# An antibody interface with a Pseudomonadota carrier domain

A lone phenylalanine, the only aromatic residue in the site, sat on a helix beside acidic neighbors. It belonged to the target, a carrier domain-containing protein from Pseudomonadota, and the binder facing it was an antibody Fv. Nothing was tested in the laboratory: all structures and binding effects came from a model.

Target sequence: MSARELWLKQALSELLEVDAAQISVTQTFAEQGVDSLIGLRLTRKLEDALGVEVDLEWLFDHPSIHALAQFLDSRFGALDATPSRMDHQRRIDA

Starting antibody: VH: EVQLQESGPSLVKPSQTLSLTCSVTGDSSKYNLVNWIRKFPGNKLEYMGYIIYAGITYYNPSLKSRISITRDTSKNQYYLQLNSVTTEDTATYYCARTGRSSVLGYWGQGTTLTVSS VL: DVLMTQTPLSLPVSLGDQASISCRSSQSLLDSGGNNYLEWYLQKPGQSPKLLIYKASNRASGVPDRFSGSGSGTDFTLKISRVEAEDLGVYYCFQDYKKPFTFGAGTKLELK

The two are predicted to dock like this:
């Protein structure tokens, strides 16, 4: 499990109010009860961490934690295993 | 700066359909929620529902049989319909879009609609 | 639905007074991450509502520091340390934690 997947899993655990162990990285957001409001809140957490505007469409185009993490890593660079913060310097072109 | 403006008729007769438009400008992001809210005489506010750019909607259950929210992506406009109106639907109607800190971060100016015979 | 009960509904003040408005929710607005999804809005005459406080205690951009929010879970308070004429209007609490999102009935802050 990548560091990005772990971050997303924890963020979604907080938003859905379920234990992180219950969050699947391969099931879709919709299958796990993510609606547009929860999706928007996830994008806001990502914006705070990434320092850039995050589109809700990304969750529709990459509809699981695994798919979204791959997209984010390809665009912003993979997260290190160090203390949790997004590395803006590894950002690829949008 | 994001700006929203409501438009539509100011008077509708009972049993007709209320139709309003929210025009959004100054915003290149098209993926936030656009909400509809109304304020009754006496200052009570009611949350009506939202739509996102992709067309997914949520409606307050109190209105679900009568409300429809749609959009035109080419115009960046969002539409409210409320069917079978009564005088109890007389209100000022607002559209509001999410901001960084709140679901209702940017508000339109509001448009007052009276339902009267 | 989450019922939001504001008290008082009308709050007459003199300029310079401290004002305090209570909002109580029928369900907790606190998530597992420690965020309270409680907001305060002010609507001045002839204007749209404007966000004052988000997540129970954070002032929105441009809001003077005489406004403060506090509380957690089900019991929330908005305080104005020294009321100015520009603060007059109707104050609403709002929750966006559980659908449908709901407002309090409003508190009209007005001169004695």

Numbering runs sequentially along each chain. Antibody residues are marked heavy or light, and all others are the target's. Each variant was made from, and compared with, the working design, the best one up to that point.

## CDR-H2 and the helix bearing F60

Heavy A54R was predicted to bind better. The alanine had made no lasting contact, whereas the arginine lay against E57 and F60 and formed salt bridges with E57 and D61. Its long, positively tipped side chain apparently suited an aromatic ring flanked by acids. Although heavy Y31 lost its hydrogen bond to E57, this variant became the working design.

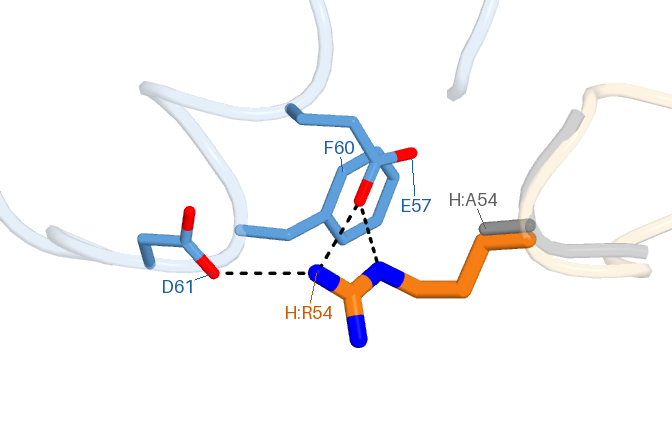
Heavy A54R beside E57, F60 and D61, with the old side chain in gray, the new one in orange and target residues in blue. Dashes in these pictures mark polar contacts in a single prediction; the text follows the consensus of the predictions, so the two can differ.

Heavy R54Y with light F101Y was predicted to bind worse. The tyrosine at heavy 54 still touched F60 but gave up the salt bridges, while light 101, in CDR-L3, rested on L37 as before. The lost charge was the likelier cause, and neither mutation was kept.

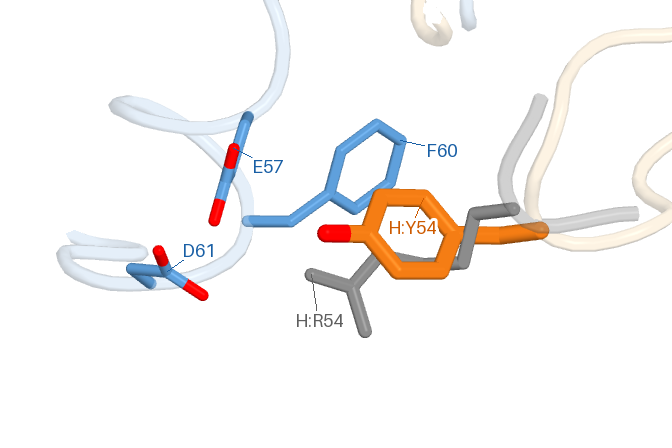
Heavy R54Y with target E57, F60 and D61.

## The first loop of each chain

Heavy Y31R with light Y37W gave far better predicted binding. Heavy Y31 had lain against D55 and E57. The arginine instead formed salt bridges with E47 and E53, and its backbone hydrogen-bonded to R44, despite the nearness of their positive charges. Neighboring heavy K30 settled against D55 and E57 and bonded backbone to backbone with L56. Light W37 covered R41 as the tyrosine had. This variant could not apportion the gain, and both mutations entered the working design.

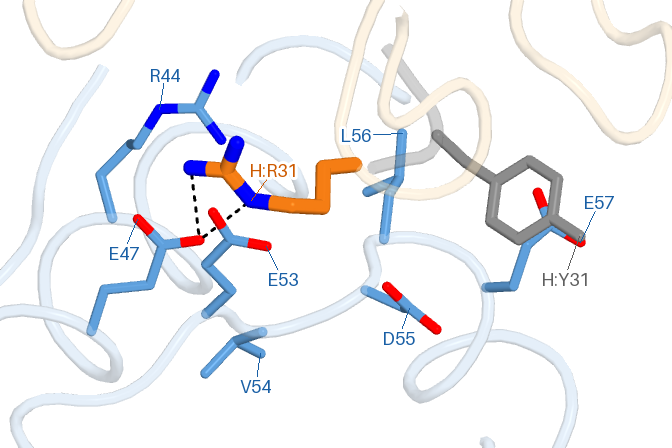
Heavy Y31R with target R44, E47 and E53 through E57.

A variant combining heavy Y106F and light D31P was predicted to bind better. Heavy 106, in CDR-H3, had no persistent target contact in either form. Light D31 had only grazed E17, whereas proline packed against it, and light S32 stopped doing so. Removing a negative charge near a glutamate may have helped, though neither mutation was tested alone. Both were carried forward.

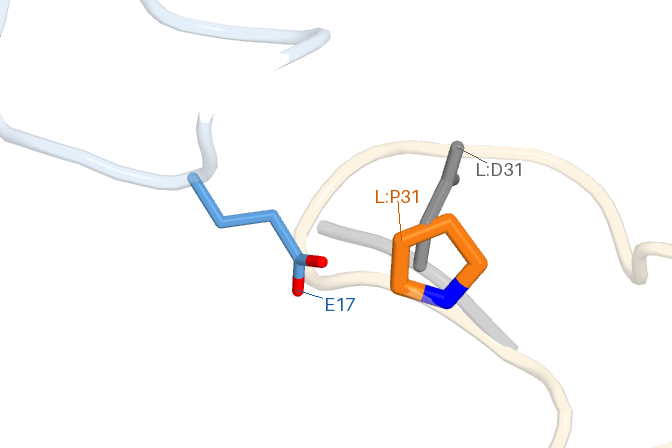
Light D31P beside target E17.

Heavy K30I was predicted to bind worse and was dropped. The lysine had lain along D55 and E57, its backbone bonded to those of L56 and E57. Isoleucine merely brushed D55 and L56, and those bonds disappeared. A branched, uncharged side chain probably fitted this acidic stretch less well.

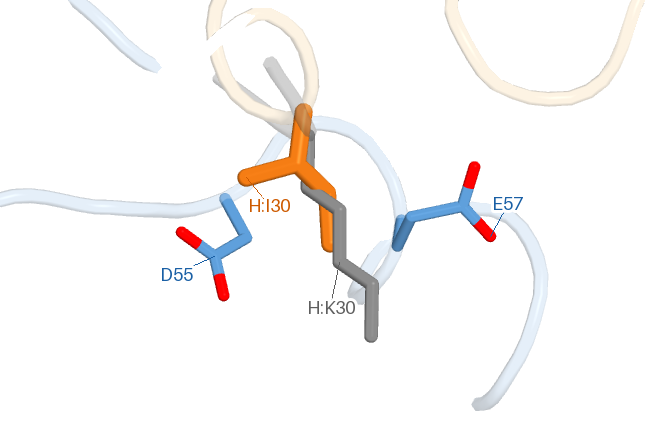
Heavy K30I with target D55 and E57.

## Around R41, E17 and E57

Light D96Y, in CDR-L3, made predicted binding far worse. Tyrosine kept the backbone hydrogen bond to R41 and packed against that arginine, but the salt bridge was gone. Since this mutation stood alone, it suggested that a ring could not replace the charge pairing. The aspartate stayed.

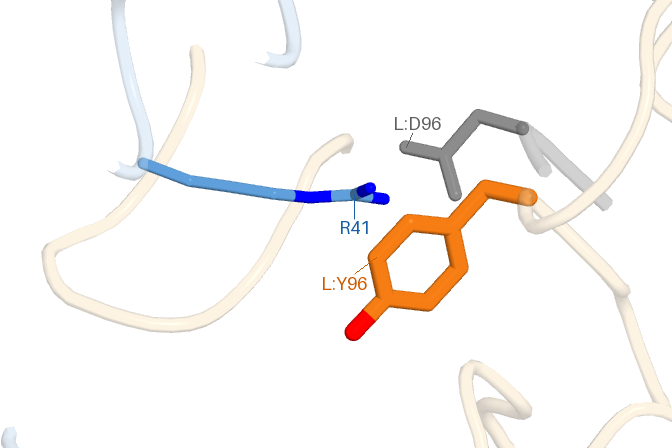
Light D96Y beside target R41.

Heavy Y53S with light P31W was predicted to bind worse. Serine traded the tyrosine's packing on E57 for a hydrogen bond. Tryptophan spread across E14, L15 and E17 and bonded to the backbone of E14. These added contacts did not explain the decline, and the pair was discarded.

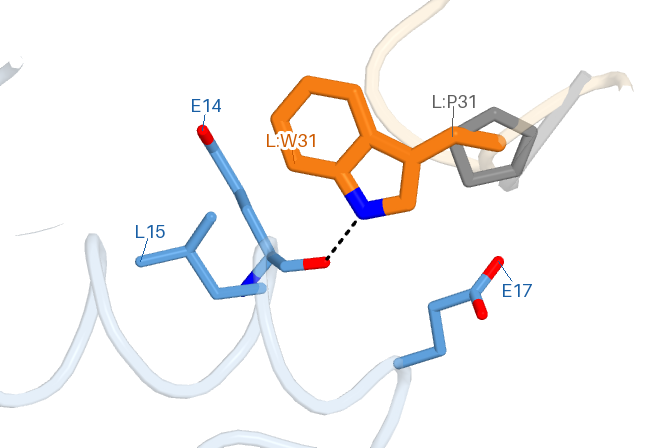
Light P31W with target E14, L15 and E17.

## The heavy chain against R44 and E57

For heavy N32Y with heavy R54I, the prediction was far worse binding. The replaced residues had supplied a hydrogen bond to R44 and the salt bridges to E57 and D61. The model could not place this variant reliably, so its new contacts were unknown. The working design stood.

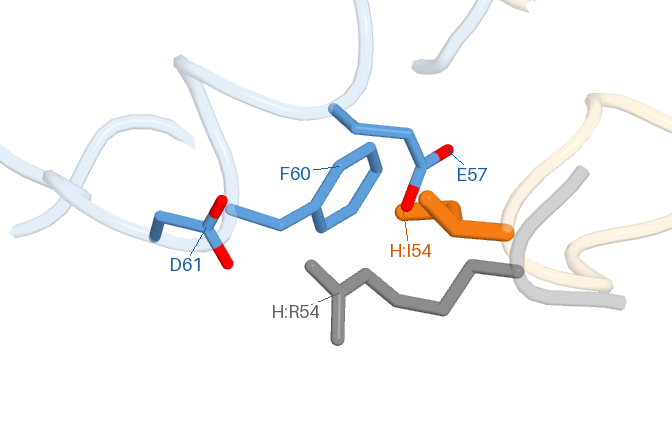
Heavy R54I near E57, F60 and D61, with the variant superimposed on the earlier design's pose.

Heavy Y53Q together with heavy R54Q was also predicted to bind far worse. Heavy 53 no longer rested on E57, and heavy 54 retained only its contact with F60. Glutamine is polar but neutral, so it could not reproduce the arginine's salt bridges. With heavy K30 also leaving E57, that glutamate lost much of its support. Neither mutation was adopted.

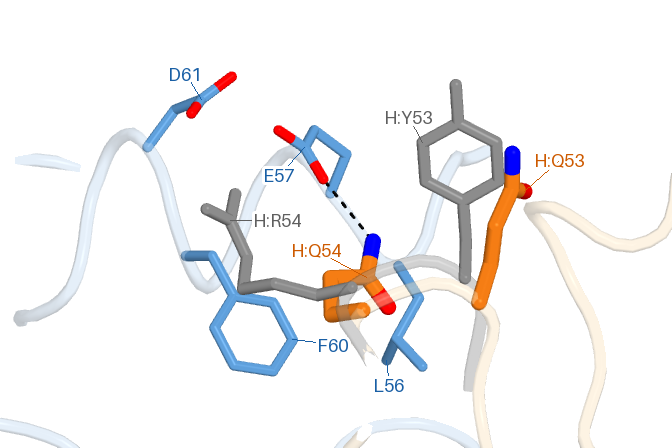
Heavy R54Q and heavy Y53Q with target L56, E57, F60 and D61.

Heavy N32L with light P31R was rejected, with far worse predicted binding. Leucine could not make the asparagine's hydrogen bond to R44 and found no stable contact. The new arginine formed a salt bridge with E17, yet any benefit was evidently outweighed, perhaps by the loss at R44.

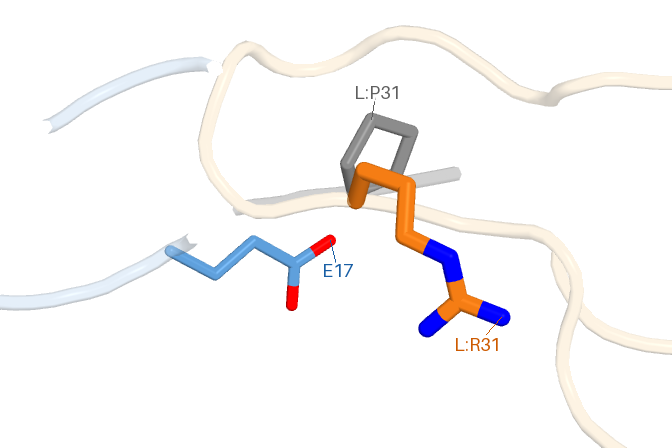
Light P31R beside target E17.

## The nonpolar patch and its charged rim

Heavy I52F with light W37E was predicted to bind far worse. The isoleucine had nestled against L56 and F60, and the tryptophan against R41. A glutamate might have paired with R41, but no trustworthy pose emerged to show that, or to reveal whether phenylalanine crowded the patch. Both original residues stayed.

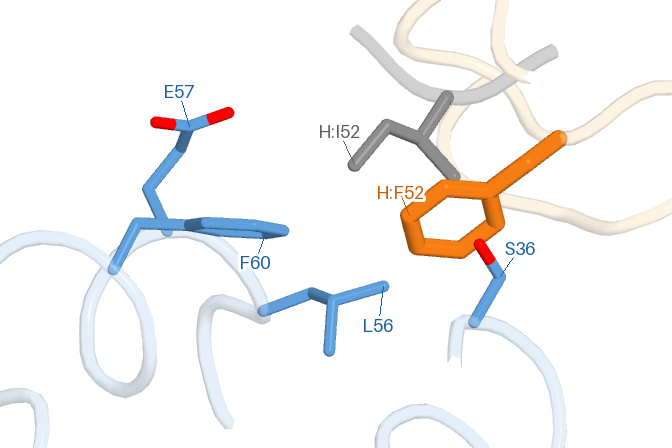
Heavy I52F with target S36, L56, E57 and F60.

Predicted binding was far worse with heavy R54D and heavy T98Y. Aspartate touched F60 but put a negative charge where arginine had paired with E57 and D61. In CDR-H3, tyrosine reached L37 as well as L40 but lost the threonine's hydrogen bond to R44. Heavy N32 also released R44, and heavy I52 left L56. Charge reversal and added bulk could each have contributed, and neither was retained.

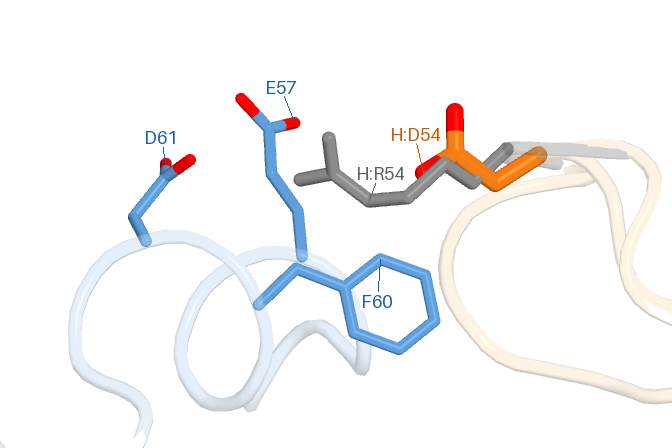
Heavy R54D with target E57, F60 and D61.

Heavy R31L with light W37Q was likewise predicted to bind far worse. Leucine lay against E53 and D55 without the salt bridges to E47 and E53, and heavy K30 lost its backbone bond to L56. Glutamine scarcely reached R41, which tryptophan had covered. Both chains thus gave up contacts, and the variant was set aside.

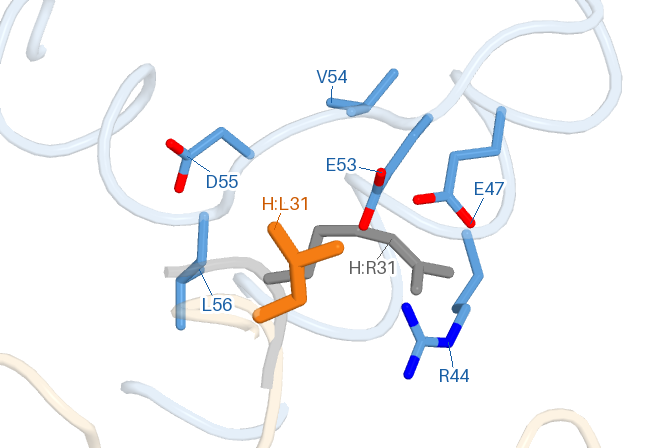
Heavy R31L with target R44, E47 and E53 through L56.

Combining heavy I52Y and heavy T98W led to far worse predicted binding. Large rings replaced compact residues that had fitted against L56 and F60, and against L40 and R44, respectively. Crowding was plausible, but the modelled pose was too uncertain to confirm it. The smaller residues remained.

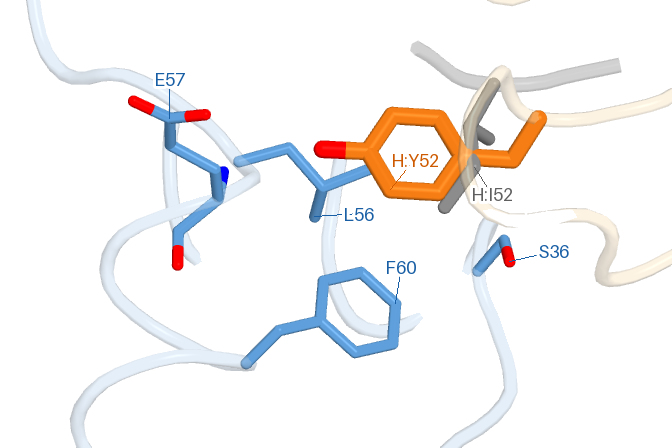
Heavy I52Y with target S36, L56, E57 and F60.

## Charge pairs across the interface

Heavy R54Q with light P31K was predicted to bind far worse. Glutamine again kept only the F60 contact. The lysine paired with E17 and bonded to the backbone of L15, but also brought its positive charge near R41. A new salt bridge from heavy K30 to E57 did not rescue the variant, which was dropped.

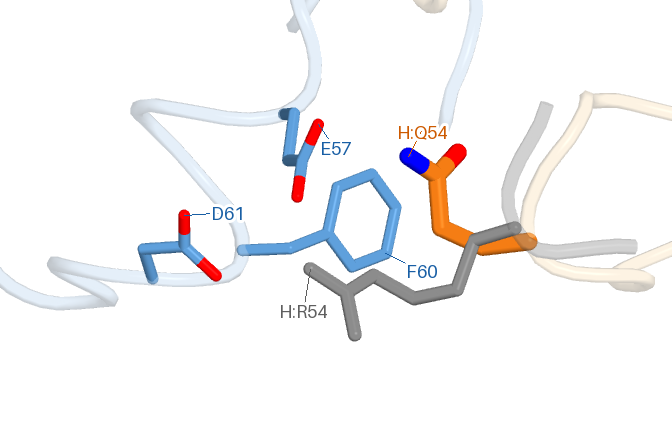
Heavy R54Q with target E57, F60 and D61.

Heavy R31Y, a return to the starting residue, was predicted to bind far worse. Tyrosine lay against D55, while the salt bridges to E47 and E53, the backbone bond to R44 and heavy K30's bond to L56 all vanished. Because light W37 was still present, this variant showed that the arginine mattered to the prediction in its own right. It was kept.

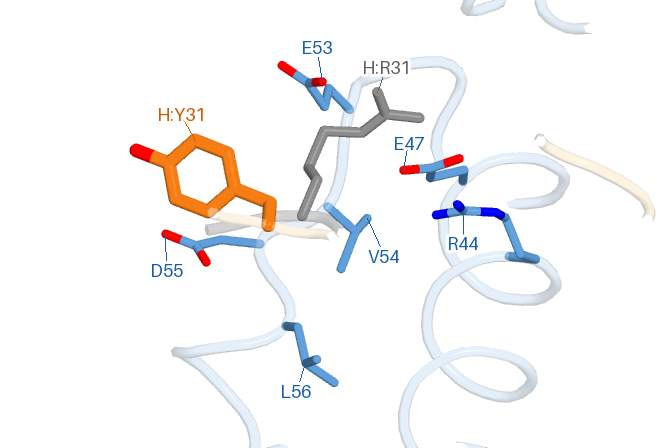
Heavy R31Y with target R44, E47 and E53 through L56.

Heavy N32E with light D96E gave worse predicted binding. Heavy E32 formed a salt bridge with R44, though heavy R31 lost its backbone bond to that residue. Light E96 preserved the aspartate's interactions with R41. The charges matched, so the longer side chains may have disturbed the local geometry. Neither was carried forward.

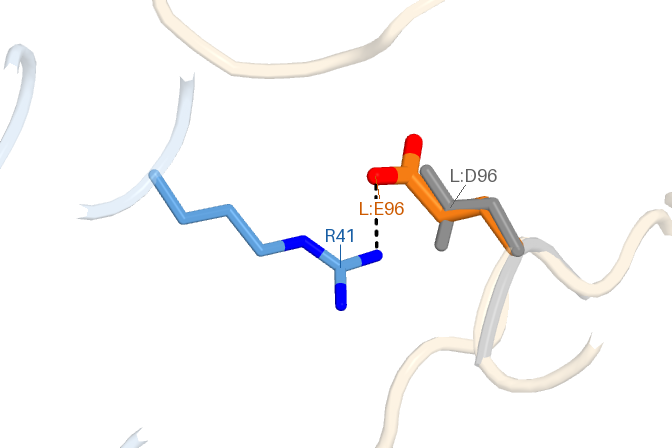
Light D96E beside target R41.

## What the target favored

The best design carried heavy Y31R, A54R and Y106F with light D31P and Y37W. It was predicted to bind far better than the starting antibody, with a confidently modelled interface.

Best design: VH: EVQLQESGPSLVKPSQTLSLTCSVTGDSSKRNLVNWIRKFPGNKLEYMGYIIYRGITYYNPSLKSRISITRDTSKNQYYLQLNSVTTEDTATYYCARTGRSSVLGFWGQGTTLTVSS VL: DVLMTQTPLSLPVSLGDQASISCRSSQSLLPSGGNNWLEWYLQKPGQSPKLLIYKASNRASGVPDRFSGSGSGTDFTLKISRVEAEDLGVYYCFQDYKKPFTFGAGTKLELK

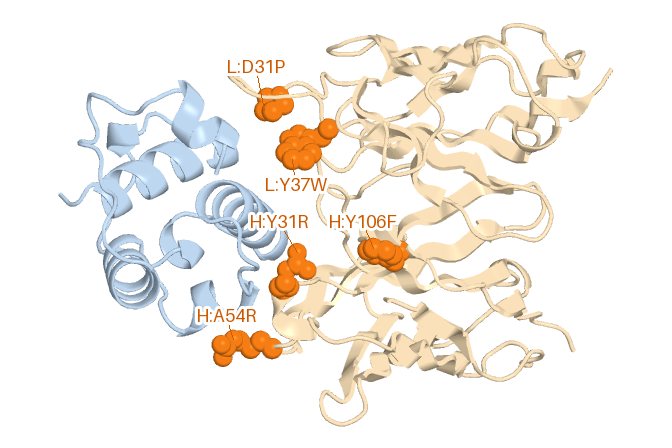
The whole final complex, with the target in pale blue, the antibody in pale orange and side chains that differ from the start as orange spheres.

The predictions favored long, positive side chains facing the target's acids: arginine at heavy 31 for E47 and E53, arginine at heavy 54 for E57 and D61, and lysine at heavy 30 along D55 to E57. Heavy R100 added salt bridges to E47 and D48, and light K99 to D35, though neither was varied.

The target's arginines called for different partners. R41 was best served by aspartate at light 96, with an aromatic ring at light 37 alongside. R44 took hydrogen bonds from small, polar heavy N32 and T98. Compact heavy I52 covered L56 and F60, heavy Y53 lay on E57, and light P31 sat against E17.

The predictions argued against removing the charges at heavy 30, 31 and 54 or light 96. They also disfavored large rings at heavy 32, 52 and 98, and bulky or basic residues at light 31, although those mutations were only seen in pairs. Extra contacts alone were no guarantee of better predicted binding.